The target is the DNA packaging protein Nu1 from Ottowia oryzae.

Target sequence: MDKATQAEFASFVGISEARASQLASDGVLIAGGTLRDWTRAYCERLRGQAAGRASDNDPMLTDERARLVRAKREQAEIQLAEQRGEVIRVDAVRTQLANRLAATRDGLLQIPARVSAVLAAETSSEVVFTTLSDELCKALEGLTGSLESNTALGQGASAS

Starting minibinder: MSKEEKIEKLEERLQLLYAILEVLLSFFIVVLDVKEIVEKNPSLDEEKKKEIIETLDKIMEILKKKSKKIVKQAEEVEKEIEKI

The predicted pose of the binder on its target:
């Protein structure tokens, strides 16, 4: 509805106006888009940058297959370390945290579809707040539990 | 530590910072969507709509501050990689 400006977007996500101008020149921020449209496009650009930085001239695996294999291996490593009570490697902890953050992102993005009909018809502001709070807490619970495990294990690991 | 090992660790940290930023920005999207839904709700009176929207705007300001911090940290890591 409201069209975004590059200055508004830069302030919104915490980047410089020069960076926002570059994103517009790259076709990420398409003129006439809302802050919501531009934020989604920026998130997609960040995922591409993370994947592109991992790529080199070696054999080409699909990004989806590589994510699946990596996730399965990481889950097994975490389970083994918890059973033994041993120091977990820092790279495995970082990968598990990234996977949990991605799952939290996906859970958050499902909230609007899940609550739209309820909140559109709601007559009580208190119910609006509690509905939103409950959905946000649910999306964040997996991250909180993962952070508690990583905090305890991270205290025993020397990362650098 | 070899240059390759140092770059690899810095790139891993950068990827984690981007993952954190994506969560914060996804939170922005949720708040924006809820704000639109509330604005269009005909059953809430205008005073209650204003109260809810002001709270959502405050949440967005907190998220902006956190996003700026993460972006700054990511820029610092990028500079370190460039020095190597």

All structures and effects described here come from comparing computed models of the complex, and none has been measured.

What happens when S26G/I52A trims a side chain in each of the binder's two helices? The result is expected to be a weaker binder. Neither it nor the starting design settles reliably onto the target, so contacts cannot explain the difference. Glycine does tend to destabilize helices, which may play a part. The starting design remains the baseline, the best so far, on which the next step builds.

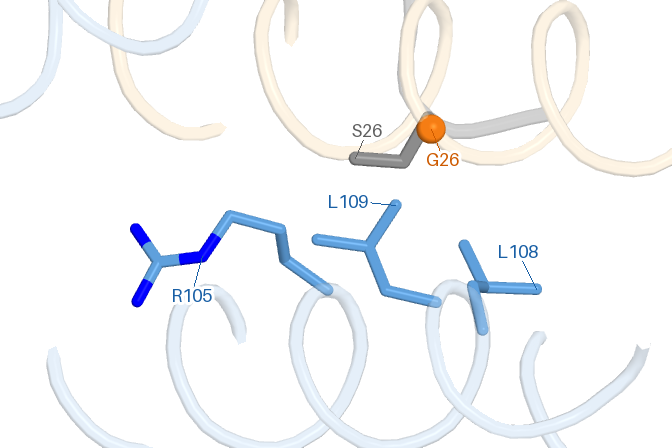
S26G near target R105, L108 and L109, with the old side chain in gray, the new one in orange and target residues in blue. Each close-up shows one of several predicted models, with close polar atoms joined by dashes; the text goes by what most predictions agree on, which may be fewer bonds.

How does K48I, in the binder's second helix, fare? It is predicted to diminish binding. The replacement trades a flexible, charged side chain for a branched hydrophobic one, but the binder's position stays uncertain and no particular contact can be blamed.

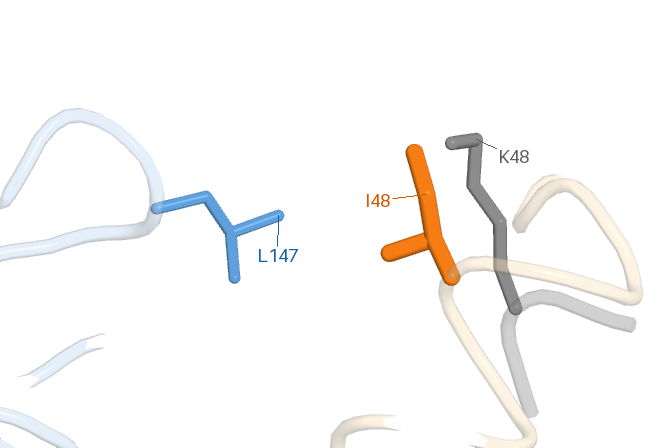
K48I near target L147, with the old binder overlaid on the new pose.

And L44V/K64W? This pair is expected to make a weaker binder. It shortens a side chain in the binder's connecting loop and puts a large aromatic ring on the second helix. With still no dependable pose, the cause is unclear, and the baseline stands.

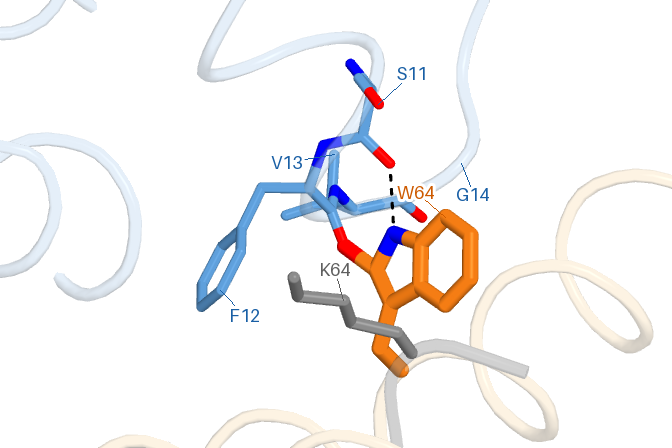
K64W beside target S11, F12, V13 and G14.

What does L25N do in the first helix? It is predicted to boost binding greatly. The binder now takes up a well-defined position, with N25 resting against target V13, Y42 and L46. A small polar amide may fit beside the tyrosine better than leucine's hydrophobic fork, though there is no trustworthy earlier pose to compare. This design becomes the baseline.

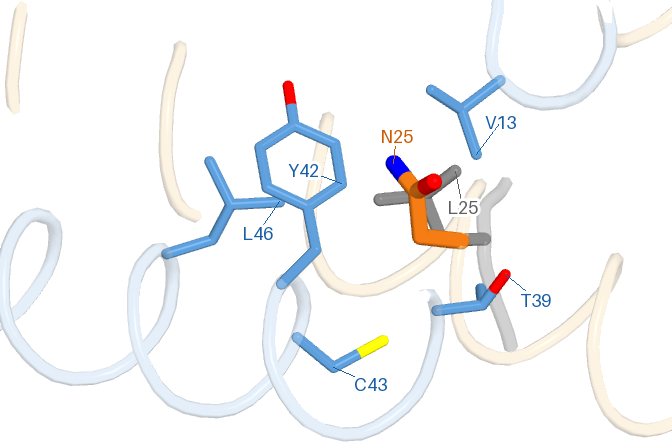
L25N among target V13, T39, Y42, C43 and L46.

What comes of E22D/K48H? The design is expected to be a far weaker binder, and the pose becomes uncertain again. In the baseline, binder E22 lies against target C43 and L46 and forms salt bridges with R47 and R105, while binder K48 touches target S125. Aspartate keeps the charge but is one carbon shorter, so it may struggle to reach the arginines. The histidine could also contribute, and both replacements are dropped.

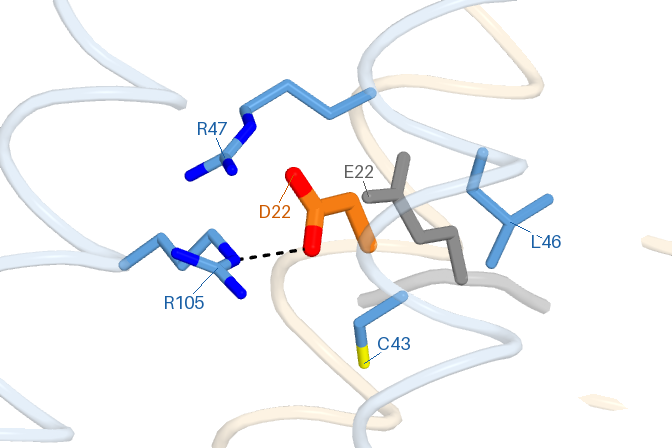
E22D with target C43, L46, R47 and R105.

How about Y18S/F27Y, which alters two aromatic residues in the first helix? It is predicted to diminish binding sharply, leaving no reliable pose. Binder Y18 covers target L46, Q49 and A50, a surface too broad for serine. Binder F27 sits against target L108 and L136, where tyrosine would bring a hydroxyl into oily surroundings. Either could account for the loss, and neither is kept.

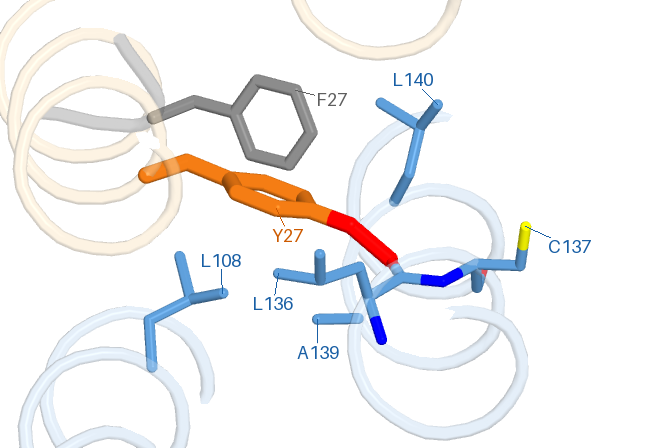
F27Y near target L108, L136, A139 and L140.

What is the effect of F28L/N41T? Together they are expected to give a stronger binder. Binder L28 keeps the phenylalanine's contact with target F12 but lets go of V13. In the loop, T41 only grazes target L119, giving up the hydrogen bonds N41 made to the backbone of L119 and E122.

Elsewhere, binder I20, L24 and F27 gain contacts with target N150, L143 and A139, respectively, while binder S26, I37 and S43 lose some. The first helix may be seating itself better, though neither replacement can be credited alone. Both enter the baseline.

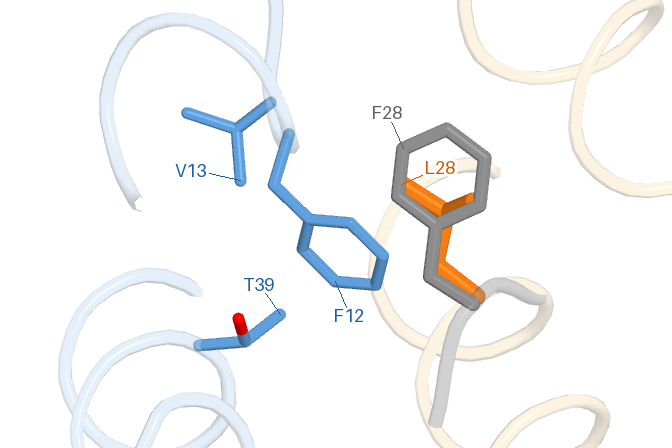
F28L beside target F12, V13 and T39.

What does L44V/E78K do to this baseline? It is predicted to diminish binding. Binder L44 rests on target S125, whereas the shorter valine merely brushes T123. Binder E78 is just within reach of target R19, but lysine, which shares the arginine's charge, makes no lasting contact. Binder I29 and L32 also slip away from target R36, although binder E36 gains a salt bridge to it. The pair is set aside.

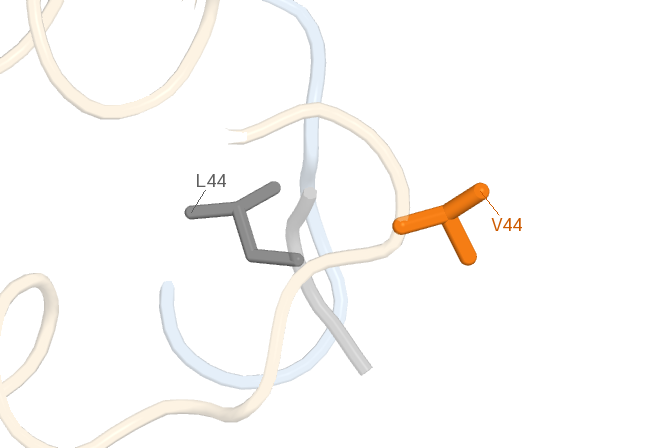
L44V with the old binder overlaid on the new pose and no target residue near enough to draw.

How does the second helix respond to T55F/I70V? The new design is expected to be a stronger binder. Binder T55 hardly reaches target F129 and S133, while phenylalanine lies against both. Position 70 stays in faint contact with target L147. Binder T41 and L44 also settle onto target L119, though binder I52 leaves F129 and L132. The new aromatic packing is the likeliest explanation, but it is not tested alone. Both replacements are carried forward.

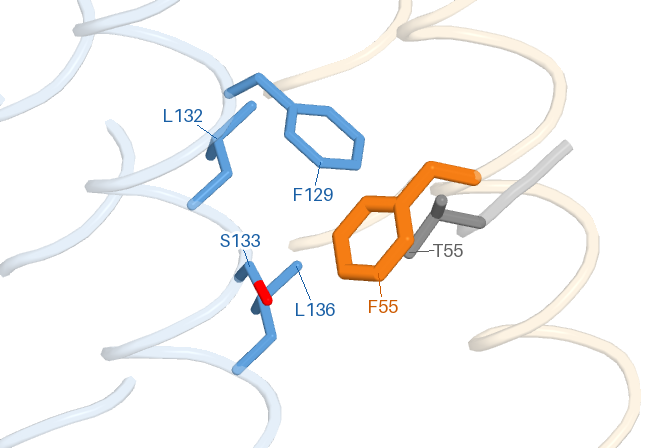
T55F with target F129, L132, S133 and L136.

What about L17E/V30F? This step is predicted to diminish binding. Binder position 17 loses its faint touch on target N150. At position 30, phenylalanine keeps valine's contacts with target I111 and P112 but exchanges L108 for L136. Binder I20 also loses target L101 and N150, and binder E12 ends up near the like-charged target E77. The larger ring may nudge the helix out of place, though the new glutamate could matter too. The baseline holds.

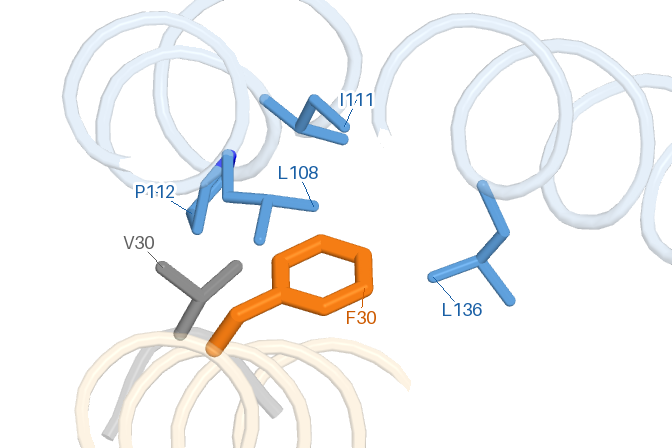
V30F among target L108, I111, P112 and L136.

Does L24I/K64M make a difference? Predicted binding is about the same. Binder position 24 still meets target L143, and position 64 still meets F12, plausibly because methionine can stand in for lysine's hydrocarbon stem. Binder S67 gains a hydrogen bond to the backbone of target V13, while binder N25 loses touch with T39. The pair is not adopted.

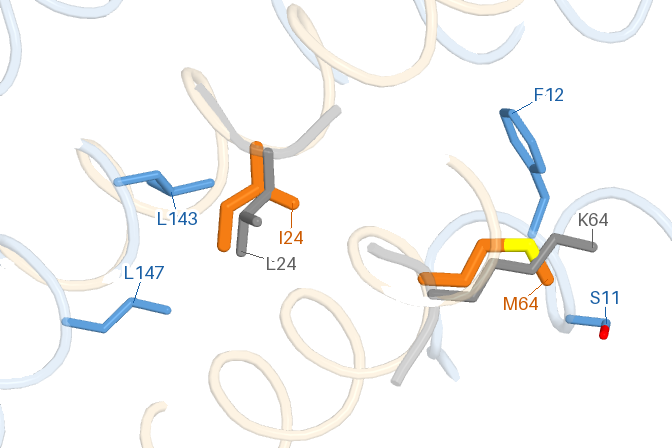
K64M and L24I with target S11, F12, L143 and L147.

What follows from N25Q/V70A? The design is expected to be a weaker binder. Binder Q25 keeps target V13 and Y42 but loses T39, and alanine at position 70 gives up valine's light contact with target L147. Since asparagine also outperforms leucine, position 25 may prefer a short amide, but the alanine could equally be responsible here. N25 and V70 stay.

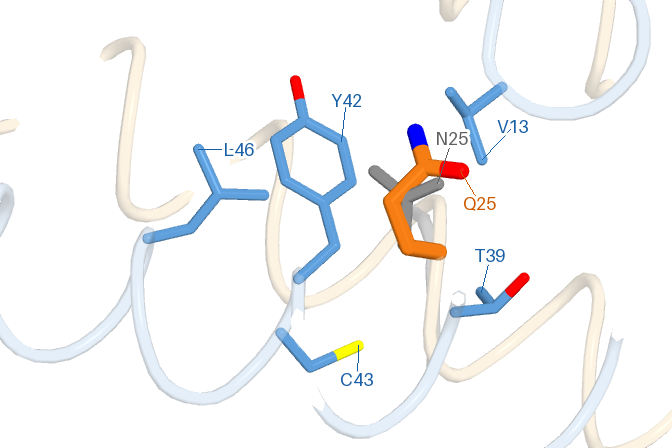
N25Q among target V13, T39, Y42, C43 and L46.

How do the larger side chains of V23F/D33E fare? They are predicted to diminish binding. Binder F23 adds target L108 to valine's contacts with L101, T104 and L143. Binder E33 keeps the salt bridge to target R36 and also reaches R40 and P112. Yet binder I20 loses target L101 and N150, and binder R13 loses G154, just as with L17E/V30F. Extra bulk may be prying that end of the helix away, so local gains need not improve the whole interface. Neither replacement is kept.

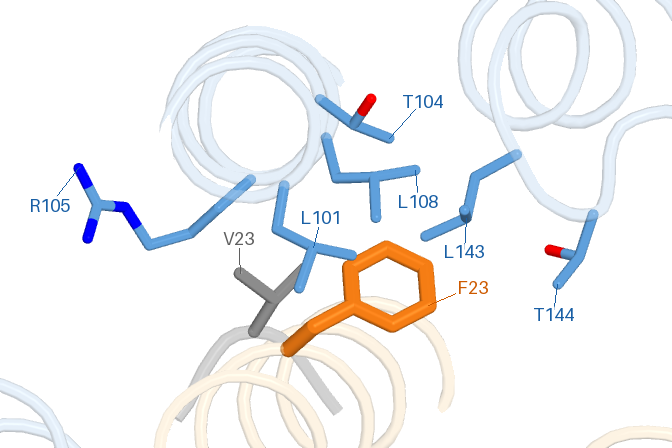
V23F with target L101, T104, R105, L108 and L143.

What does K9D/V71N bring? Binding is predicted to be essentially unchanged. Binder D9 forms a salt bridge with target R94, where lysine had no lasting partner. Binder N71 keeps valine's contacts with target G14 and I15, and adds hydrogen bonds to Y42 and to the backbone of V13 and G14. Binder S67 bonds to the V13 backbone too. The contacts do not explain the flat result, though polar groups must shed water to pair up, which can cancel the benefit. The baseline stays as it is.

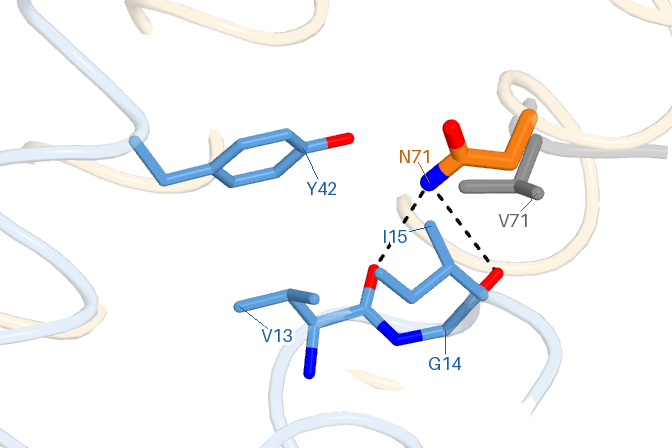
V71N beside target V13, G14, I15 and Y42.

And S26T/V71N? This combination is expected to be a stronger binder. Binder S26 only skims target C43 and R105, whereas threonine, with its extra methyl group, rests against L109. Binder N71 and S67 form the same hydrogen bonds as in the previous step. The contrast points toward T26, but K9D may have masked a benefit from N71, so the credit stays with the pair. Both are kept.

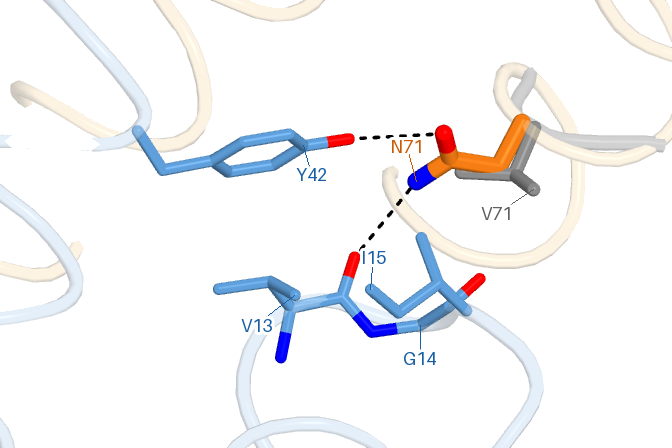
V71N, here paired with S26T, near target V13, G14, I15 and Y42.

That design is the best overall. It carries L25N/S26T/F28L/N41T/T55F/I70V/V71N, has a well-defined modelled interface and is expected to be a far stronger binder than the start.

Final minibinder: MSKEEKIEKLEERLQLLYAILEVLNTFLIVVLDVKEIVEKTPSLDEEKKKEIIEFLDKIMEILKKKSKKVNKQAEEVEKEIEKI

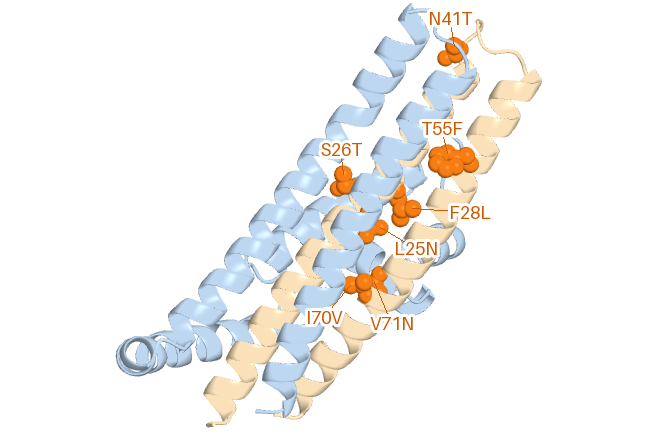
The final complex, with the target in pale blue, the binder in pale orange and side chains that differ from the start as orange spheres.

So what does this target want? The predictions favor an interface carried mainly by the binder's first helix. The clearest preference is asparagine at binder position 25, against target V13, T39 and Y42. Around it, the best designs keep an aromatic Y18 over target L46, Q49 and A50, a long acidic E22 between target R47 and R105, and an unsubstituted F27 ring among target L108, L136 and L140. Compact side chains at binder positions 23, 26, 28 and 30 meet the hydrophobic surface formed by target L101, L109, F12 and I111.

Beyond that helix, the predictions favor designs with binder T41 and L44 against target L119, an aromatic F55 against target F129, and an amide at position 71 that can bond to the backbone of target V13 and G14.

They disfavor designs that shorten binder positions 18, 22 or 44, add a hydroxyl to F27, or put large rings at 23 or 30. Most of these lessons come from paired replacements and remain tentative, but added contacts repeatedly fail to improve predicted binding when the first helix loses its hold elsewhere.